A nanobody against a bacterial DUF2283 protein

A tyrosine in a loop of the target, a bacterial DUF2283 domain-containing protein, meets residues from both CDR1 and CDR2 of the starting nanobody. Its ring offers a broad surface for packing, in a site that also holds nonpolar strand residues and several charged side chains. However plausible they look, the structures and binding effects described here are computed, not measured.

Target sequence: MKKVLYSKPYSYLVIEKDQDLYLTYFTGGPVEIDICVKLTKDKKSVIDKEGEVSITKIIEALKSDRNEMLSRRVTPSVRP

Starting nanobody: EVQLVESGGGLVQAGGSLRLSCVASGIDIEIRRMAWYRQPPGNERDWVATIMLEHPKYADSVKGRFTVSRDNAKNTLYLQMNSLEPEDTATYYCWDGSDGIWGQGTLVTVSS

Co-folded model of the target and the binder:
Amino acid sequence: MKKVLYSKPYSYLVIEKDQDLYLTYFTGGPVEIDICVKLTKDKKSVIDKEGEVSITKIIEALKSDRNEMLSRRVTPSVRP
Amino acid sequence: EVQLVESGGGLVQAGGSLRLSCVASGIDIEIRRMAWYRQPPGNERDWVATIMLEHPKYADSVKGRFTVSRDNAKNTLYLQMNSLEPEDTATYYCWDGSDGIWGQGTLVTVSS
């Protein structure tokens, strides 16, 4: 079962699936694919407390560190 | 494996209507950014419409005439095309923004 916890259309989605938390965000190009990463449990607590401010900070950190993004990026078989 | 299969294309007179379908398998389209593109004969593939959750967006050339929607129970994306013009003649493609998968396309020909 999956559930959208937070959304800003055409910016990001935070999705819970099977007790795991995922963040999908958009790279801006019309044919560029969206990026989905799995979030750690400590990020869930931060997001629940701080909302969009923390989601935006997480996205900016991932945009500024491609290696970190690639290490956390999930494949289609795992993506909610 | 993700597959997108378009259907509903055909020959229609100017002013007419068609509804295109894109049936998805291997994925659930409900939360994905899904789009329609079209490729007029001899031209580049152009963006037509996108939908994410309940929020559609449209190219200026189709606003007010085309409606993108989906039926999550059927895992199907739709493009309702009204007031068709000869300039709408193209192969129409479904696209999945999560994985970058294209359908095979369905041809729409609008005659005057």
């Amino acid at each position: 079962m999956k559930k959208v916890l937070y959304s800003k259309p055409y910016s990001y989605l935070v999705i819970e699936k099977d007790q795991d938390l995922y963040l999908t965000y958009f790279t801006g190009g019309p044919v560029e694919i969206d990026i989905c990463v799995k979030l750690t449990k400590d990020k869930k607590s931060v997001i629940d407390k701080e909302g969009e401010v923390s989601i935006t900070k997480i996205i900016e950190a991932l945009k500024s560190d491609r290696n970190e993004m690639l290490s956390r990026r999930v494949t289609p078989s795992v993506r909610p | 494996e993700v597959q997108l299969v378009e259907s509903g294309g055909g020959l229609v007179q100017a002013g007419g209507s068609l509804r295109l379908s894109c049936v998805a398998s291997g994925i659930d389209i409900e939360i994905r950014r899904m789009a329609w593109y079209r490729q007029p004969p001899g031209n580049e593939r152009d963006w037509v419409a996108t939908i994410m959750l309940e929020h559609p967006k449209y190219a200026d050339s189709v606003k007010g005439r085309f409606t993108v929607s989906r039926d999550n129970a059927k895992n199907t994306l739709y493009l309702q095309m009204n007031s068709l013009e000869p300039e709408d003649t193209a192969t129409y493609y479904c696209w999945d923004g999560s994985d970058g998968i294209w359908g095979q396309g369905t041809l729409v020909t609008v005659s005057s």

Numbering runs sequentially along each chain and follows no antibody scheme. The tyrosine is target Tyr10, and around it lie binder Arg33, Thr50, Met52, His55 and Lys57. Nearby, binder Tyr37, Trp95 and Trp102 gather at target Val31. Each variant is made from, and compared with, the best design so far, called the template.

Our model suggests that G26Y+S98G+D99T greatly hinders recognition of the target. In the template's CDR3, Ser98 forms a backbone hydrogen bond to target Arg79, while Asp99 pairs with that arginine's charge and rests on target Pro76. Gly26 in CDR1 has no steady partner. The variant cannot be placed reliably, perhaps because it gives up the salt bridge without compensation.

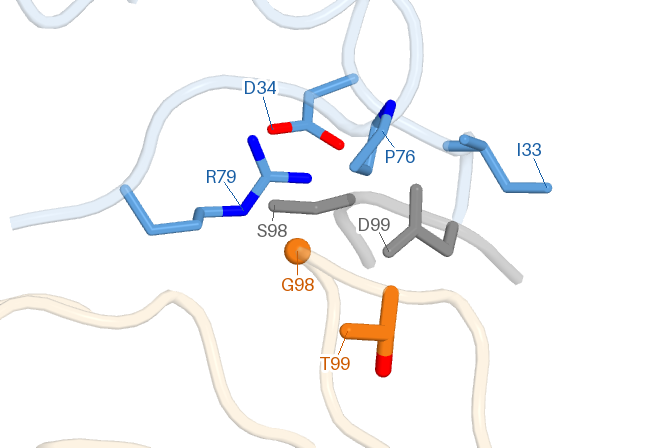
S98G+D99T, with old side chains in gray, new in orange, and target Ile33, Asp34, Pro76 and Arg79 in blue. These views use one predicted model apiece and draw its polar contacts as dashes; only those that persist from model to model count as bonds in the text.

I31H+W95Y+G100R is flagged as probably binding far more loosely than the template. Ile31 in CDR1 lies against target Ile15; in CDR3, Trp95 covers target Val31 and Glu32, and Gly100 grazes target Ile33. No dependable complex emerges. A more polar residue, a smaller ring and a bulky charge could each disturb these largely nonpolar contacts.

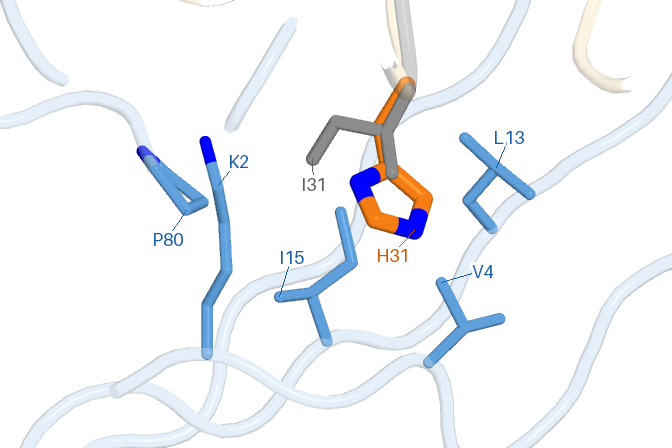
I31H on the template's pose, near target Lys2, Val4, Leu13 and Ile15.

As I read the prediction, H55Y+K57M+D99Y is a large loss for binding. In the template's CDR2, His55 rests on target Pro9 and makes a backbone hydrogen bond to target Tyr10, which binder Lys57 also flanks. The variant alters both supports and removes the CDR3 charge facing target Arg79. Its placement is uncertain, and the blame cannot be divided.

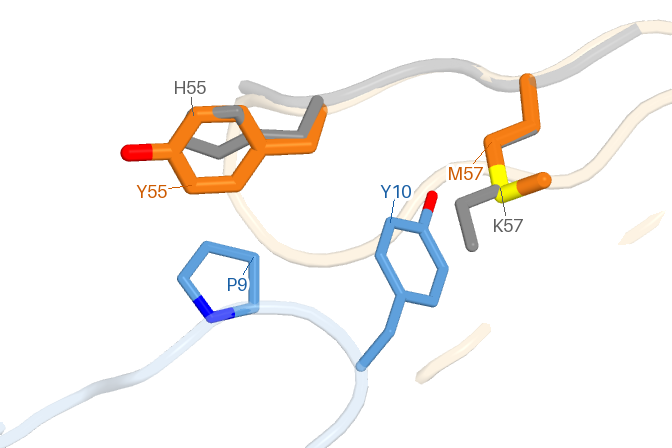
H55Y+K57M on the template's pose, beside target Pro9 and Tyr10.

The model suggests that D28N+G97L+S98D severely impairs recognition. Asp28 in CDR1 forms a salt bridge with target Lys2, which neutral asparagine cannot reproduce. In CDR3, Gly97 bonds backbone to backbone with target Asp34, and Ser98 meets target Arg79. A leucine side chain may obstruct that close approach, though there is no trustworthy pose to check.

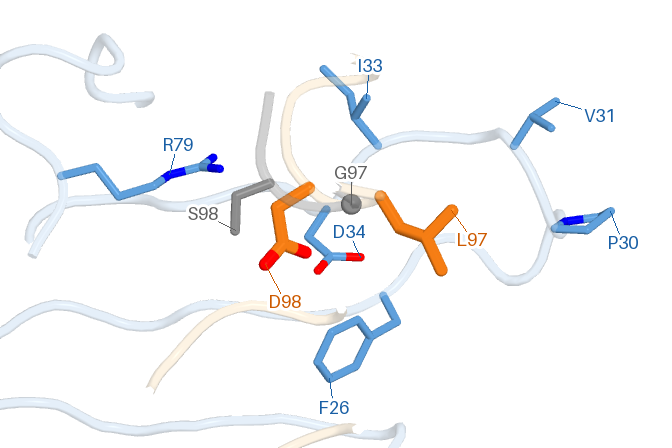
G97L+S98D on the template's pose, near target Phe26, Ile33, Asp34 and Arg79.

I51D+G97V+S98F registers as probably much looser than the template, with no settled binding mode. Binder Gly97 and Ser98, the partners of target Asp34 and Arg79, both become bulkier. Ile51 in CDR2 only brushes target Tyr10, but this position usually faces a nanobody's core, where a charge would be costly.

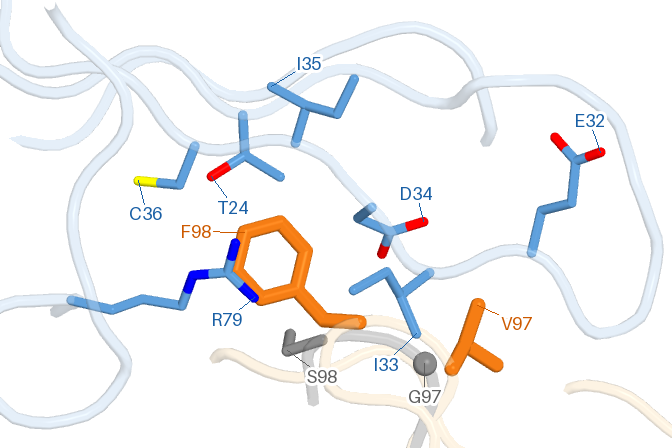
G97V+S98F on the template's pose, near target Ile33, Asp34, Ile35 and Arg79.

On my reading, I31D+R33M+E54D is a heavy predicted loss for binding. Arg33 in CDR1 lies against target Tyr10 and Phe26, hydrogen-bonds to the backbone of target Glu32 and pairs with target Asp34. Methionine could imitate only the packing. The variant, which finds no clear pose, also puts a charge where binder Ile31 meets target Ile15; Glu54 in CDR2 has no lasting contact to lose.

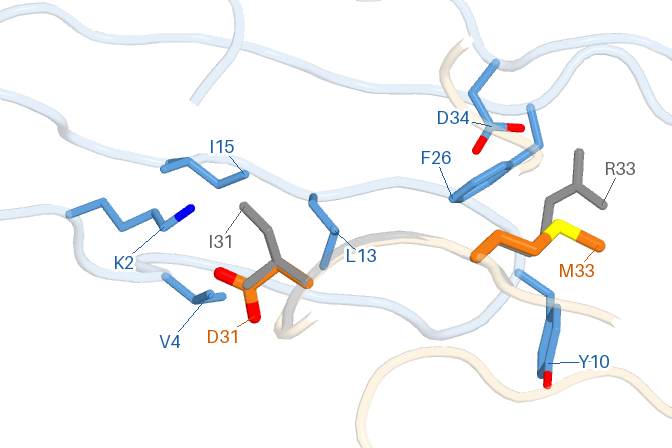
I31D+R33M on the template's pose, near target Tyr10, Ile15, Phe26 and Asp34.

Our model indicates that L53Y+K57I+W95M strongly hinders recognition. In the template, Leu53 of CDR2 skims target Ser7 and Leu13, Lys57 lies along target Tyr10, and Trp95 spans target Val31 and Glu32. The new contacts are unresolved, but isoleucine lacks lysine's reach and methionine lacks tryptophan's flat face, so both patches may pack less well.

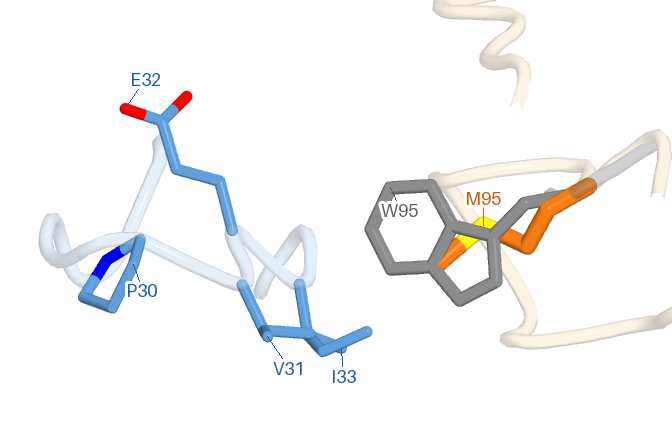
W95M beside target Pro30, Val31, Glu32 and Ile33.

G26Y+R32N+D99T is flagged as probably binding far more tightly, and it becomes the template. Binder Tyr26 makes a backbone-to-backbone hydrogen bond with target Arg79, where glycine had no stable contact. Binder Arg32 had grazed target Arg79 and Pro80, whereas Asn32 sits lightly by target Ser77. Binder Thr99 gives up the salt bridge for glancing contacts with target Ile33, Thr75 and Val78. Elsewhere, binder Val2 and Ile27 gain packing on target Val78, and Ile27 on target Ser77 too.

The target's C-terminal tail is thus held mainly by CDR1 instead of CDR3. Since G26Y+D99T fares badly alongside S98G, the difference lies in adding R32N, keeping Ser98, or both. Removing a positive charge near target Arg79 plausibly lets the tail approach.

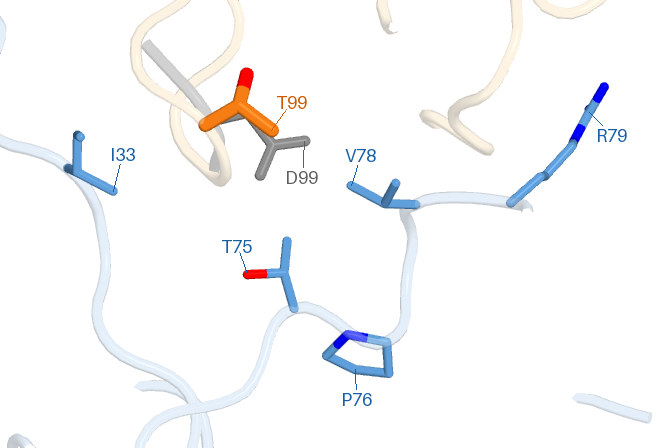
D99T among target Ile33, Thr75, Pro76, Val78 and Arg79.

As I see the prediction, D28P+I51Q is a major loss for binding. Binder Asp28 now pairs with both target Lys2 and Arg79 and shares a backbone hydrogen bond with target Ser77. Proline has neither the charge nor a backbone NH, which may explain why no convincing complex forms. The polar replacement for binder Ile51, at the fringe of target Tyr10, could also contribute.

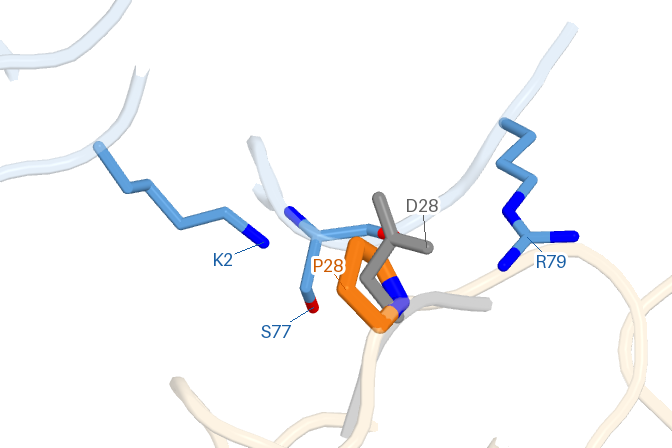
D28P on the template's pose, beside target Lys2, Ser77 and Arg79.

The model suggests that E30L+S98A+G100S sharply weakens recognition. Binder Ala98 loses the serine's hydrogen bond to target Ser77 and makes only faint contacts. In CDR1, Leu30 lacks the glutamate's slight touch on target Lys2, and Ile31 no longer rests on that lysine. Binder Ser100 packs more fully against target Ile33 than glycine does, apparently too little to compensate.

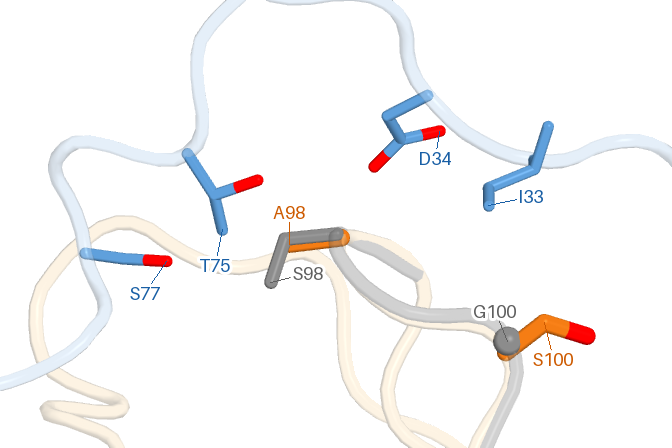
S98A+G100S near target Ile33, Asp34, Thr75 and Ser77.

I27Y+T50I+L53K comes out as probably far looser than the template. Binder Ile27 fits against target Ser77 and Val78, Thr50 against target Tyr10, and Leu53 now against target Leu13. The variant enlarges the first two and puts a charge on the third. Crowding or a poorer nonpolar match is plausible, although its geometry remains undetermined.

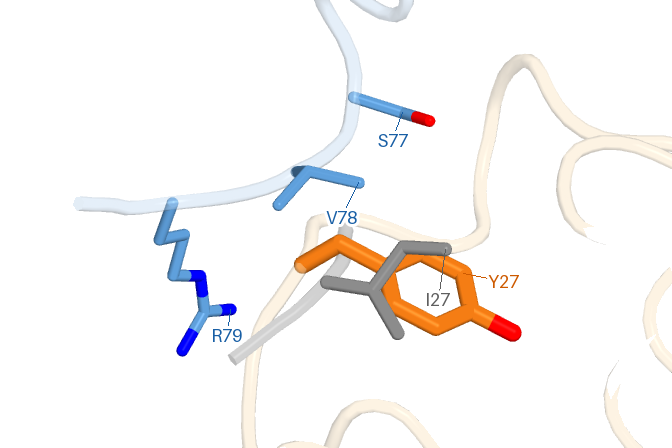
I27Y on the template's pose, beside target Ser77, Val78 and Arg79.

The way I see it, M52L+S98G is a predicted gain for binding, and both changes pass into the template. Binder Leu52 keeps methionine's packing on target Pro9, Tyr10 and Phe26 and its backbone bond to Tyr10, but not its packing on target Leu13. Binder Gly98 surrenders the hydrogen bond to target Ser77, while binder Asn32 gains one to that same serine. The less flexible leucine may settle more readily, or glycine may make room for Asn32; the variant does not separate the two.

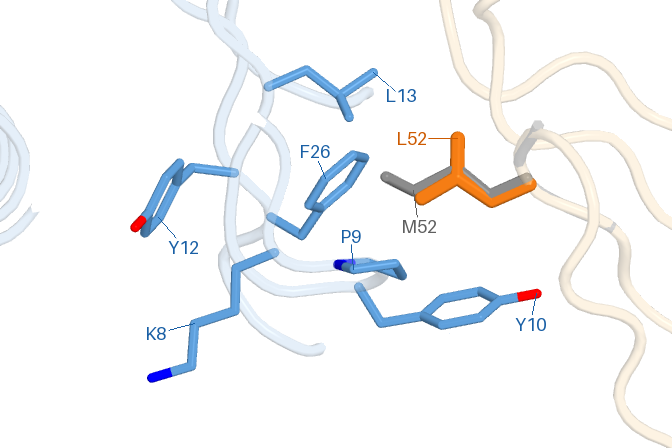
M52L among target Pro9, Tyr10, Leu13 and Phe26.

Our model suggests that I31A+L52V+H55R greatly hinders recognition, leaving no reliable pose. Binder Ile31 reaches target Lys2 and Ile15, and Leu52 reaches target Pro9, Tyr10 and Phe26, so shortening both probably opens gaps. Arginine also replaces the compact ring of binder His55 on target Pro9 with a long, charged chain.

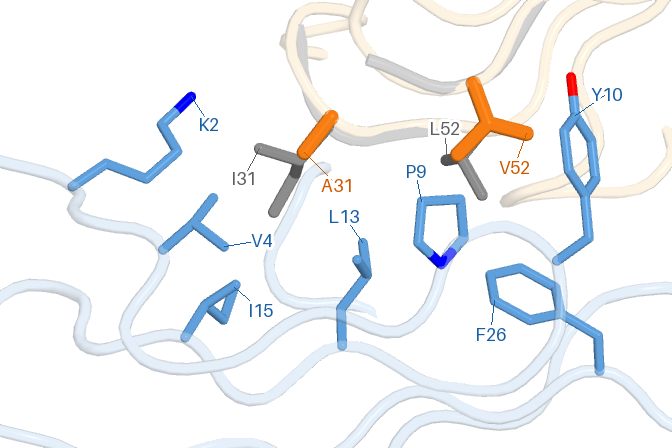
I31A+L52V on the template's pose, near target Lys2, Pro9, Tyr10, Ile15 and Phe26.

T50F+K57Q is flagged as probably much looser than the template. Both original CDR2 residues press on target Tyr10. Phenylalanine may be too large for the threonine's place, and glutamine offers a shorter hydrocarbon stretch than lysine. The variant cannot be positioned with confidence, so either could be responsible.

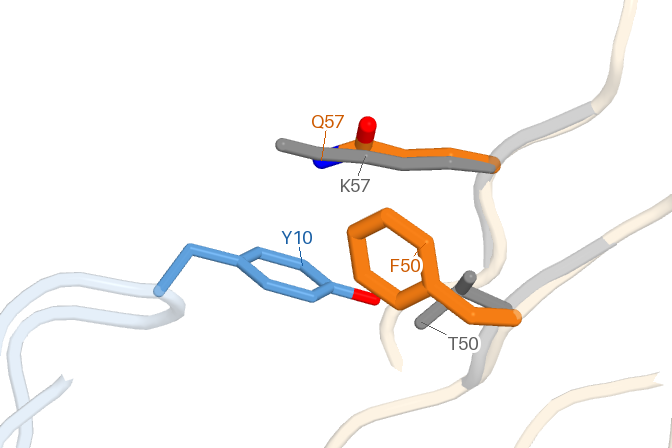
T50F+K57Q on the template's pose, beside target Tyr10.

On my reading of the model, R33Y+H55W+W95Y is a large loss for binding. Binder Arg33 now hydrogen-bonds to the backbone at both target Pro30 and Glu32 while pairing with target Asp34, a network that tyrosine is unlikely to sustain. The binder rings facing target Pro9 and Val31 change size at the same time, and no well-defined complex results.

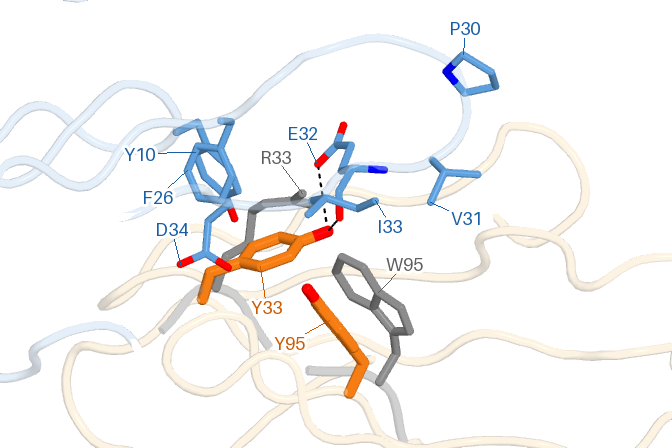
R33Y+W95Y among target Tyr10, Phe26, Pro30, Val31, Glu32 and Asp34.

The model indicates that Y26Q+L53M+G97Y badly impairs recognition. Binder Tyr26 bonds to target Arg79 through its backbone, which glutamine could in principle preserve, and Leu53 now only skirts target Val4, Ser7 and Leu13. Suspicion therefore falls on the ring replacing binder Gly97 beside target Asp34, though no firm pose confirms it.

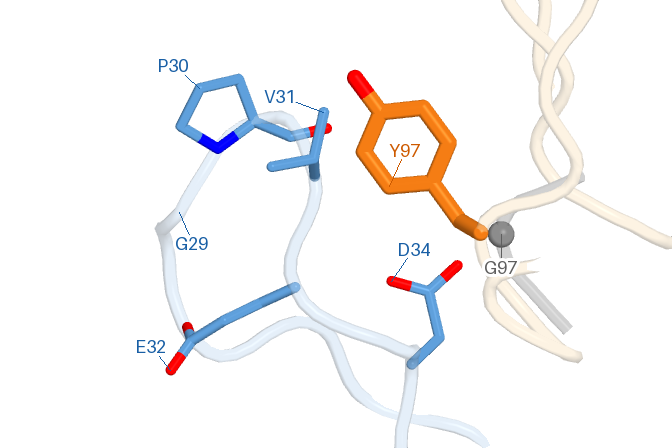
G97Y on the template's pose, near target Pro30, Val31, Glu32 and Asp34.

Y26L+N32M+G97R registers as probably far looser than the template, with its placement in doubt. Methionine cannot stand in for the amide of binder Asn32 at target Ser77, and arginine may crowd the backbone bond from binder Gly97 to target Asp34. The cost of replacing binder Tyr26, next to target Arg79, cannot be told apart.

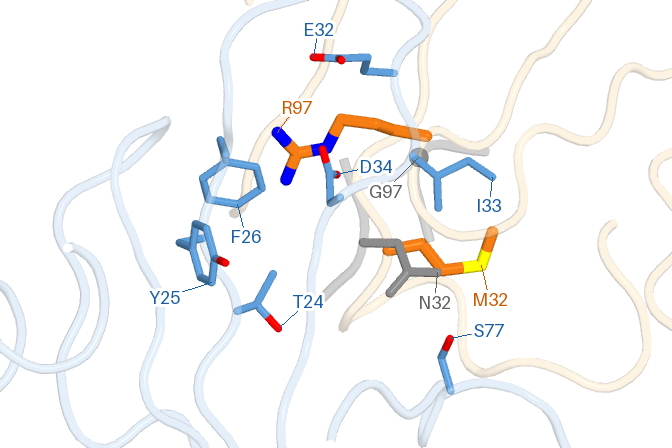
N32M+G97R on the template's pose, near target Phe26, Ile33, Asp34 and Ser77.

As I read the prediction, N32R+P56T is a severe loss for binding. Restoring arginine removes the binder asparagine that bonds to target Ser77, and no credible pose remains. This agrees with the idea that Asn32 helps accommodate the target's tail. However, Pro56, though scarcely in contact with target Tyr10, may matter by shaping CDR2.

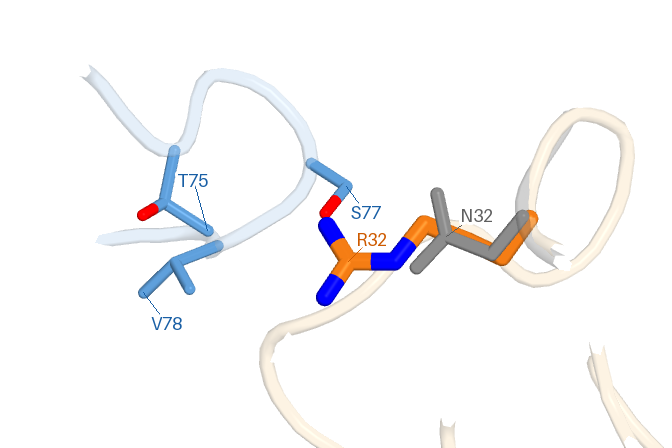
N32R on the template's pose, beside target Thr75, Ser77 and Val78.

The best design overall carries G26Y+R32N+M52L+S98G+D99T. It is predicted to bind far better than the starting nanobody, with a confidently modelled interface.

Final nanobody: EVQLVESGGGLVQAGGSLRLSCVASYIDIEINRMAWYRQPPGNERDWVATILLEHPKYADSVKGRFTVSRDNAKNTLYLQMNSLEPEDTATYYCWDGGTGIWGQGTLVTVSS

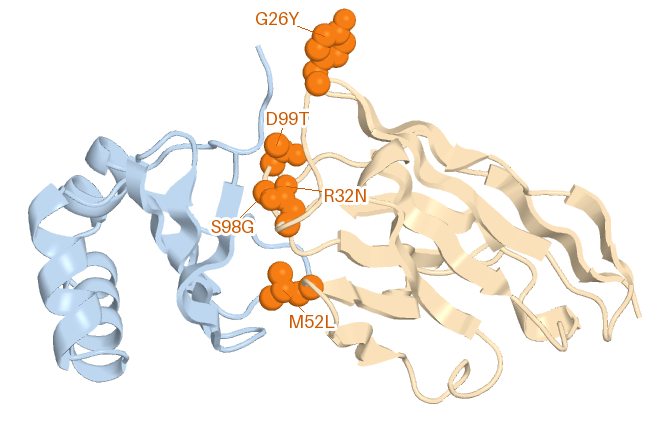
The final complex, with the target in pale blue, the binder in pale orange and the side chains that differ from the start as orange spheres.

The predictions favor a binder that surrounds target Tyr10 with moderately sized side chains: Thr50, Leu52 and His55, together with the long stem of Lys57. Beside them they favor binder Arg33, which combines packing, hydrogen bonds to the target backbone and a salt bridge to target Asp34. Target Val31 suits the broad aromatic surfaces of binder Tyr37, Trp95 and Trp102, and target Ile15 suits the aliphatic Ile31.

Along the target's tail, the favored binder offers nonpolar Val2 and Ile27 to target Val78, a small polar Asn32 to target Ser77, and backbone hydrogen bonds from Tyr26 and Asp28. Its acidic Asp28 and Glu30 meet target Lys2, with Asp28 also reaching target Arg79. CDR3 does best with small residues at positions 97 to 100, and every variant that replaces Gly97 fares much worse.

Because the changes come in groups, the cautions are inferences. The predictions argue against a side chain at binder position 97, extra bulk around target Tyr10, shorter or more polar residues at the nonpolar contacts, and giving up the polar interactions of binder Asp28, Asn32 or Arg33.